Side-chain swaps in a minibinder against acetamidase

The target is a bacterial acetamidase, or possibly one domain of it: MKAILRFAPATHFITMGLHPDLNEAARIATREMIDFLVSEKGMTRDEAYQLSSLAVDLHVTQVVDDTKGIHAMLPKAIFR

The starting binder is: SRKERILNRLAEFRRELREEIAGEPDAEKREEAEAFFARKALELLRLFKNNPFLSEEEFEKQIDKIAEEALEAVRQ

Computed backbone of the complex, before any changes:
Amino acid sequence: MKAILRFAPATHFITMGLHPDLNEAARIATREMIDFLVSEKGMTRDEAYQLSSLAVDLHVTQVVDDTKGIHAMLPKAIFR
Amino acid sequence: SRKERILNRLAEFRRELREEIAGEPDAEKREEAEAFFARKALELLRLFKNNPFLSEEEFEKQIDKIAEEALEAVRQ
Repeated sequence: MKAILRFAPATHFITMGLHPDLNEAARIATREMIDFLVSEKGMTRDEAYQLSSLAVDLHVTQVVDDTKGIHAMLPKAIFR
Repeated sequence: SRKERILNRLAEFRRELREEIAGEPDAEKREEAEAFFARKALELLRLFKNNPFLSEEEFEKQIDKIAEEALEAVRQ
């Protein structure tokens, strides 16, 4: 499971969750975003959770395979 | 809890902001307005975390201000 996409668009940080269950894929993507915010942006876990609830959008990337995919997307402009 | 109420109110304002800017054809302006709101909302959450005696009434005033500023940026 990847923590963050190295070639993400210039405008967004993106993390990914892959799992047979779509809900679990979403939880993985969200957890990876929170981990990124704590480790790379110096946020507490509580702050990262709060920001994710306010600004992260989840995008379904695949559903037809056994493995479901979710991108968690957060605007980079929040941090300038 | 106080924190949960604050987060719920911020989520409501984010939803309202998204509805208000949905008519703006420039996607970059829409994305900038949302990023501005999220940045100011995070700043506000940090302020209230560091100042636990600030009232929810003051929080509401700051949310309204942030929302108005975000909309002005799109409409300019």

All structures and binding effects described here are computed predictions, not laboratory measurements.

The first mutant changes the binder by L7M, R14A and R39M, and its predicted binding is much weaker. In the starting design, which remains the parent, L7 rests against target Q50 and R39 hydrogen-bonds to the backbone of target A77. Binder R14 lies along target L54 and A55, hydrogen-bonds to the L54 backbone and forms a salt bridge with target D57. Alanine has neither that reach nor that charge, a plausible cost, but the mutant cannot be placed reliably on the target.

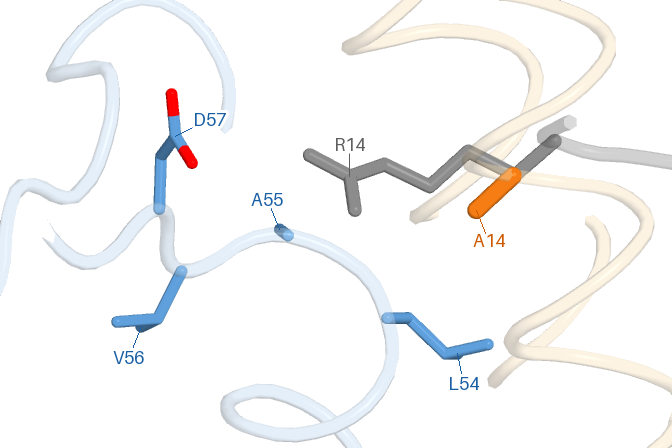
R14A beside target L54, A55, V56 and D57, with the old side chain gray, the new one orange and target residues blue. The close-ups each come from a single predicted structure, whose polar contacts are dashed; the text follows the consensus of the predictions, so the two can differ.

Pairing K3T with R39M is expected to hurt badly. Threonine cannot reproduce the salt bridge from K3 to target D46, and methionine's side chain has no hydrogen bond to offer target A77. No dependable binding position emerges. R39M is common to both setbacks, which makes it a suspect without isolating it.

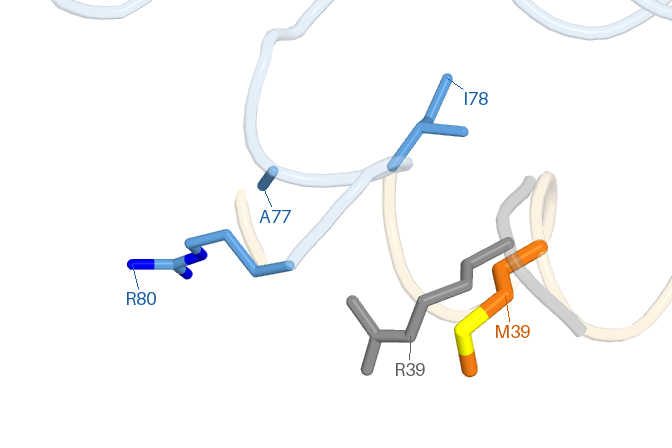
R39M beside target A77, I78 and R80.

With K3N and L44F, the binder is less likely to bind, by the model. Asparagine removes the charge facing target D46, while binder L44 has no lasting target contact to lose. The mutant's placement is uncertain, so the contacts cannot say whether one swap or the combination is responsible.

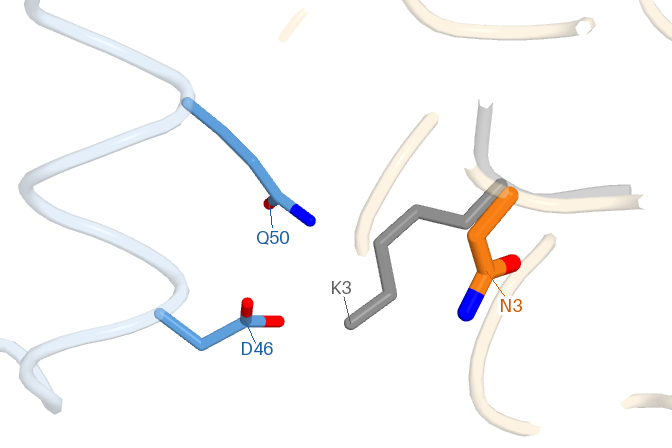
K3N beside target D46 and Q50.

L10W and R14V together make predicted binding far weaker. Both original side chains reach from the first helix to target L54. Tryptophan may crowd that spot, and valine cannot supply arginine's hydrogen bond or its salt bridge to target D57. Without a trustworthy complex, both explanations are inferences.

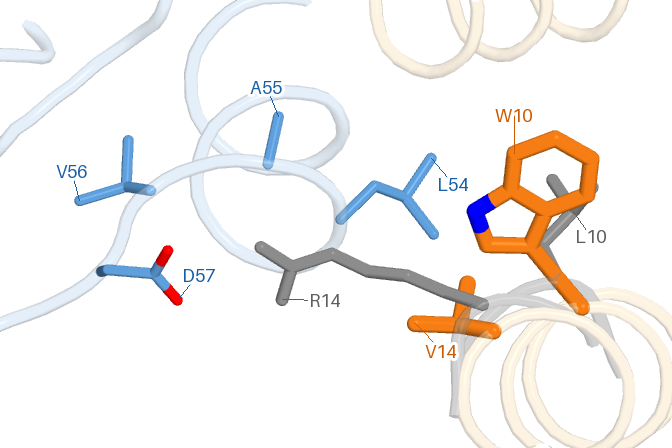
R14V and L10W, laid onto the parent's pose, beside target L54, A55, V56 and D57.

The combination of L7V and A35G is expected to hurt. In the parent, L7 meets target Q50, and A35, on the second helix, meets target A77. Both swaps trim carbon from these contacts, and glycine can also loosen a helix, though the mutant's position is too uncertain to confirm either effect.

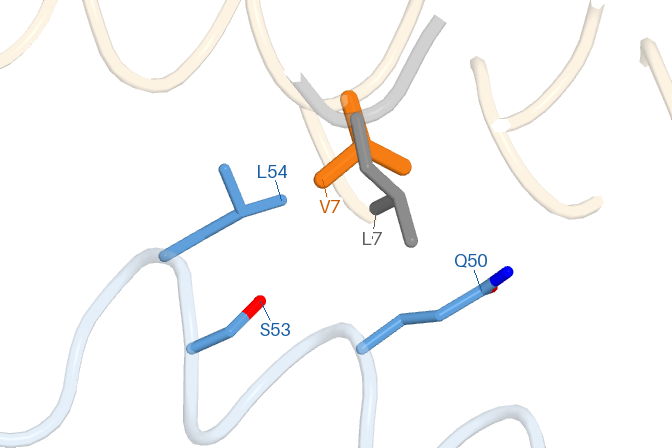
L7V beside target Q50, S53 and L54.

A mutant with L7I and R18G has weaker predicted binding. Isoleucine keeps leucine's size but branches closer to the backbone, which may alter the fit against target Q50. Glycine removes the side chain that pairs R18 with target D57. The model settles on no clear arrangement for this mutant.

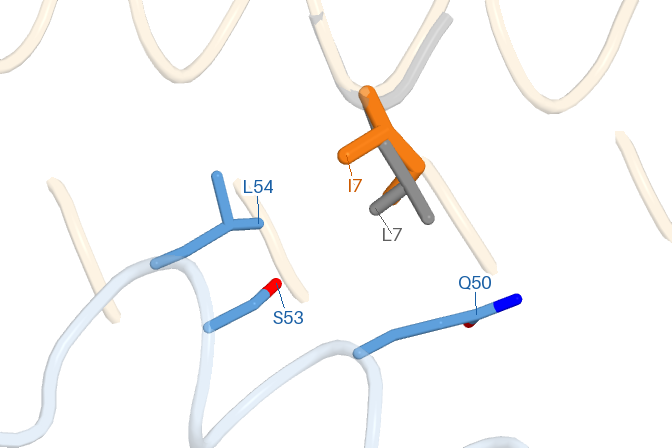
L7I beside target Q50, S53 and L54.

R2L, E31I and A41G make the binder much more likely to bind, by the model. On the second helix, E31 only grazes target H12, whereas I31 nestles against both target T11 and H12, suggesting that this patch suits a nonpolar side chain better than an acid. Binder R14 also gains hydrogen bonds to the backbone of target S53 and V56. Position 2 stays out of steady contact, and position 41 still just brushes target L54. E31I is the likeliest contributor, but all three swaps enter the new parent together.

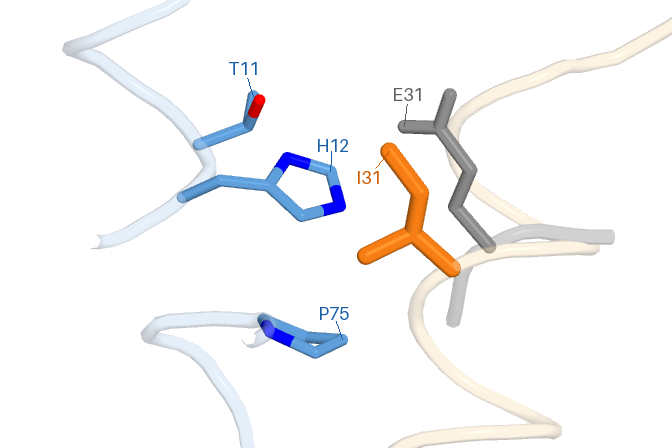
E31I beside target T11, H12 and P75.

Adding A11V and R18K is expected to help. On the first helix, A11 has no consistent partner, but the larger valine reaches target S53. Lysine keeps the positive charge at position 18, and with it the salt bridge to target D57, while binder L7 picks up a contact with target L54. Fuller packing probably explains the gain, and this mutant becomes the parent.

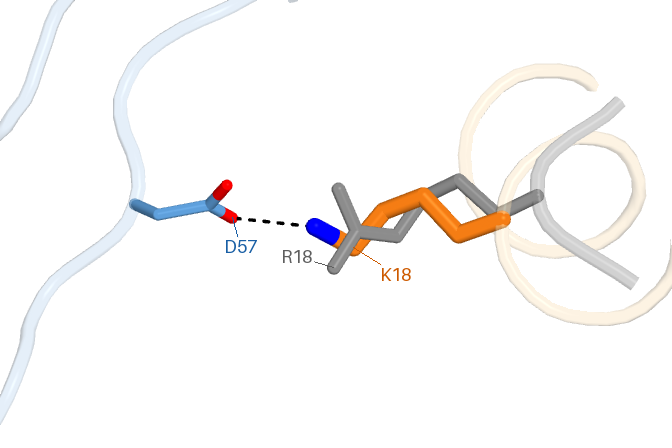
R18K beside target D57.

With I31H, G41V and L45T, predicted binding is much weaker. Histidine puts a polar ring where isoleucine fits target T11 and H12, valine adds bulk near target L54, and threonine shortens the side chain lying against target Q50. Any of these could matter, and there is no reliable complex to distinguish them.

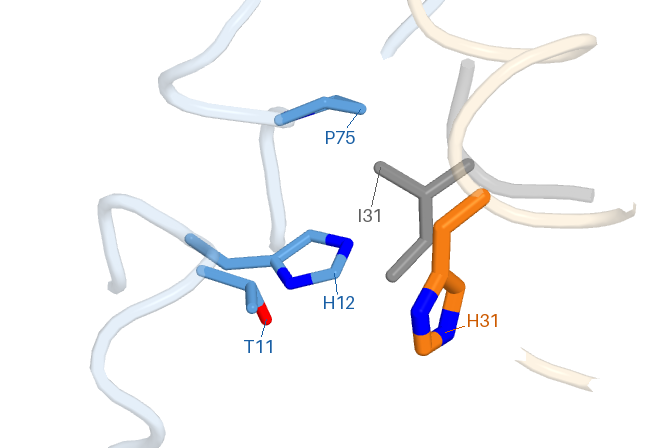
I31H beside target T11, H12 and P75.

The mutant carrying K3N, F13K, F36H and F53G has stronger predicted binding. N3 gives up the salt bridge to target D46 and only skims target Q50, so that bridge appears dispensable here. The three phenylalanines, on the first helix, the second helix and a loop, make no steady target contact, and neither do their replacements. The contacts do not explain the gain. All four swaps pass into the parent.

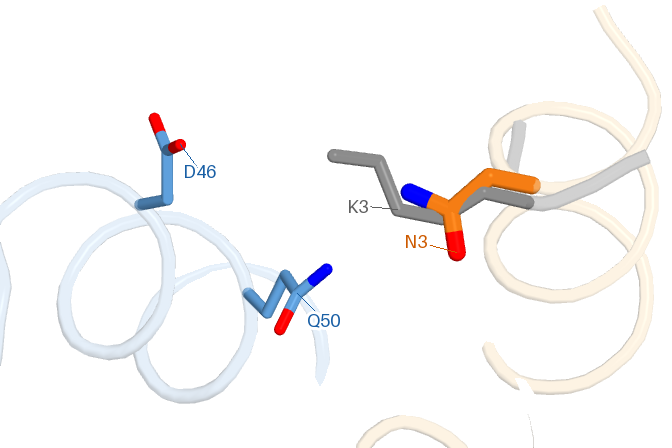
K3N beside target D46 and Q50.

E43D, L44F and D64E leave predicted binding about the same. None of these positions engages the target before or after, although binder L42 gains a contact with target L51. The parent is kept. K3N and L44F have now each been tolerated, even together, so their earlier setback seems to depend on the surrounding sequence.

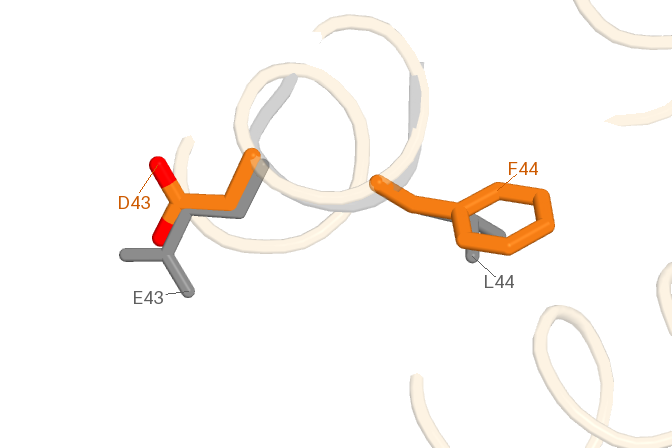
E43D and L44F, with no target residue close enough to draw.

V11S, R14L and L45S are expected to hurt greatly. The small, polar serines offer less surface to target S53 and Q50. Leucine cannot replace the salt bridge from R14 to target D57, or its hydrogen bonds, which in this parent go to the backbone of target L54 and A55. As with every replacement of R14 so far, no convincing complex forms in the model.

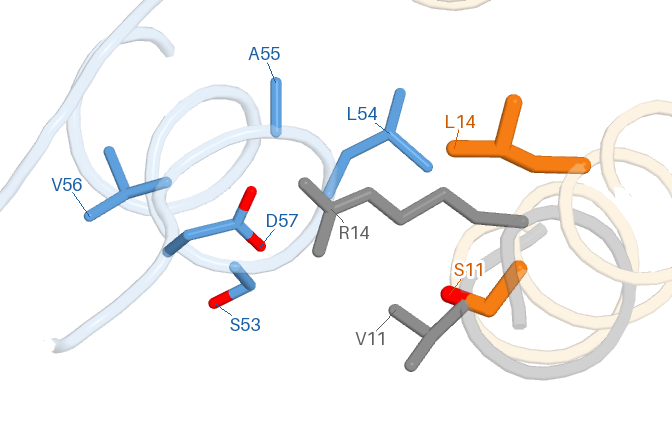
R14L and V11S beside target S53, L54, A55, V56 and D57.

L42K with L45Y makes the binder far less likely to bind, by the model. L42 sits loosely among target M43, E47, Q50 and L54, whereas K42 presses against target L51. Y45 retains the contact with target Q50. Binder R39 now leans on target I78 but loses its hydrogen bond to that residue's backbone. That loss, or placing a charge beside nonpolar residues, may account for the drop.

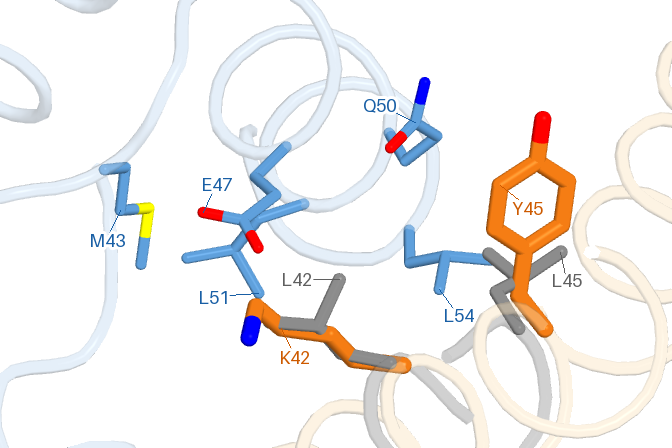
L42K and L45Y beside target M43, E47, Q50, L51 and L54.

Swapping in E43D and K65R makes little difference to predicted binding. Both preserve charge, on the second and third helices respectively, and neither position has a regular partner on the target. The parent stays.

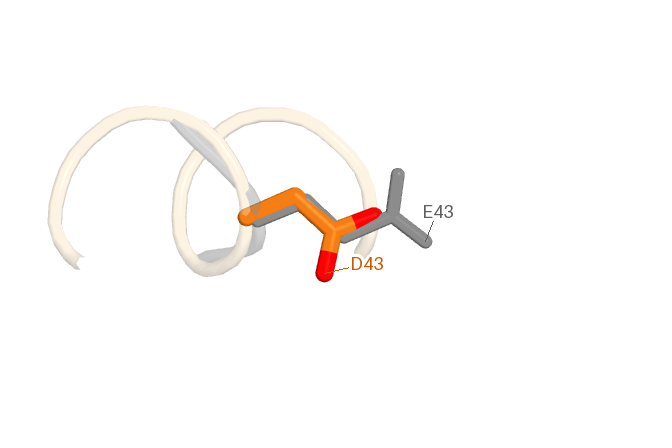
E43D, with no target residue close enough to draw.

Predicted binding is far weaker with L10V, E34R and L42Y. Binder E34 sits near the similarly negative target D57, so reversing its charge looks attractive, but arginine might compete with binder R14 and K18. Valine may also fall short of target L54, and tyrosine may be too large at position 42. The mutant's placement is unresolved, leaving the cause open.

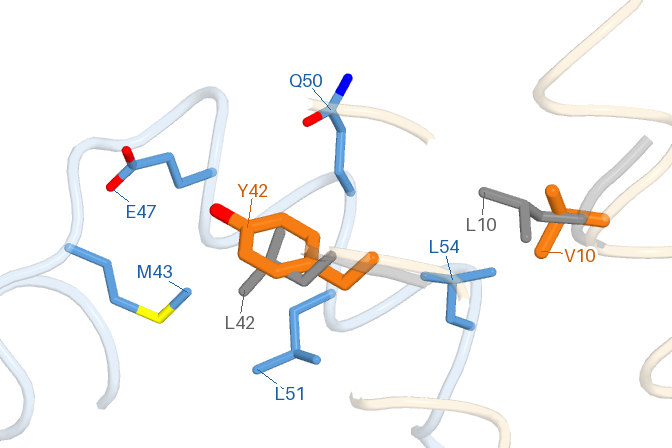
L42Y and L10V beside target M43, E47, Q50, L51 and L54.

Together, N3H, L10M, A38Y and L42F are expected to hurt substantially. Where A38 meets only target I78, Y38 also reaches target L54, A55 and P75, and F42 settles against target M43, E47 and L51. M10 keeps its contact with target L54. However, H3 loses the light touch on target Q50, and binder L7 comes away from target Y49, Q50 and L54. The new rings may wedge the first helix off the surface, trading existing contacts for local ones.

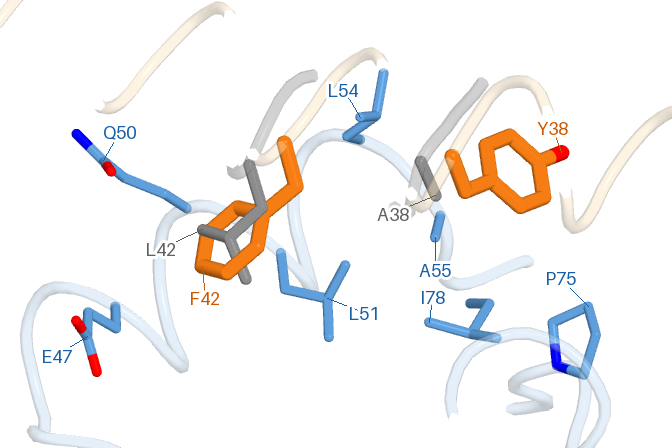
A38Y and L42F beside target E47, Q50, L51, L54, A55, P75 and I78.

With F48L, K65R and A73I, the binder is about as likely to bind, by the model. These positions on the second and third helices lack persistent target contacts in either version, and the swaps are not kept.

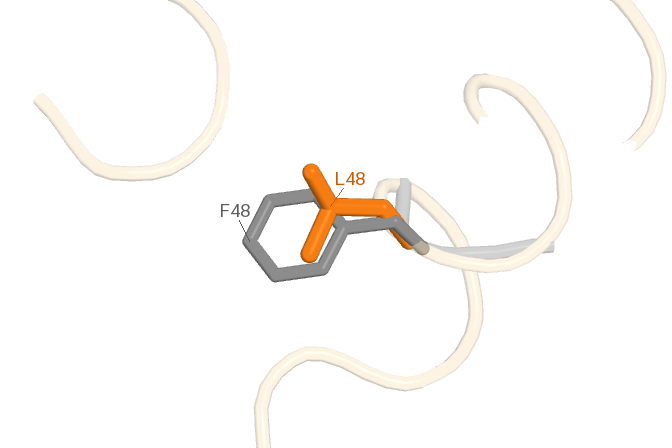
F48L, with no target residue close enough to draw.

The best design carries R2L, K3N, A11V, F13K, R18K, E31I, F36H, A41G and F53G. Its predicted binding is much stronger than the starting binder's, and its interface is modelled with confidence.

Its sequence is: SLNERILNRLVEKRRELKEEIAGEPDAEKRIEAEAHFARKGLELLRLFKNNPGLSEEEFEKQIDKIAEEALEAVRQ

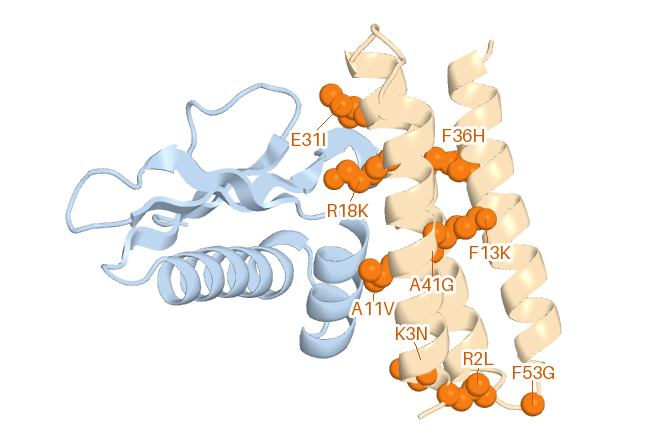
The final complex, with the target pale blue, the binder pale orange and side chains that differ from the start as orange spheres.

For this target, the predictions favor a first helix with medium-sized nonpolar side chains, L7, L10 and V11, covering target Y49, Q50, S53 and L54. They also favor positive charges facing target D57: arginine at position 14, where it can hydrogen-bond to the target backbone too, and lysine or arginine at 18.

On the second helix, the favored pattern is nonpolar I31 against target T11 and H12, small A35 and A38 by target A77 and I78, and R39 bonding to the backbone there. Leucines remain at 42 and 45, while E32 and R46 form salt bridges with target R80 and E47, pairings that no swap tests directly.

The predictions argue against removing R14 or R39, shrinking the contacting leucines, putting bulky rings at 38 and 42, or placing a charge at 42. Because every mutant combines swaps, these preferences are inferred from patterns rather than established one residue at a time.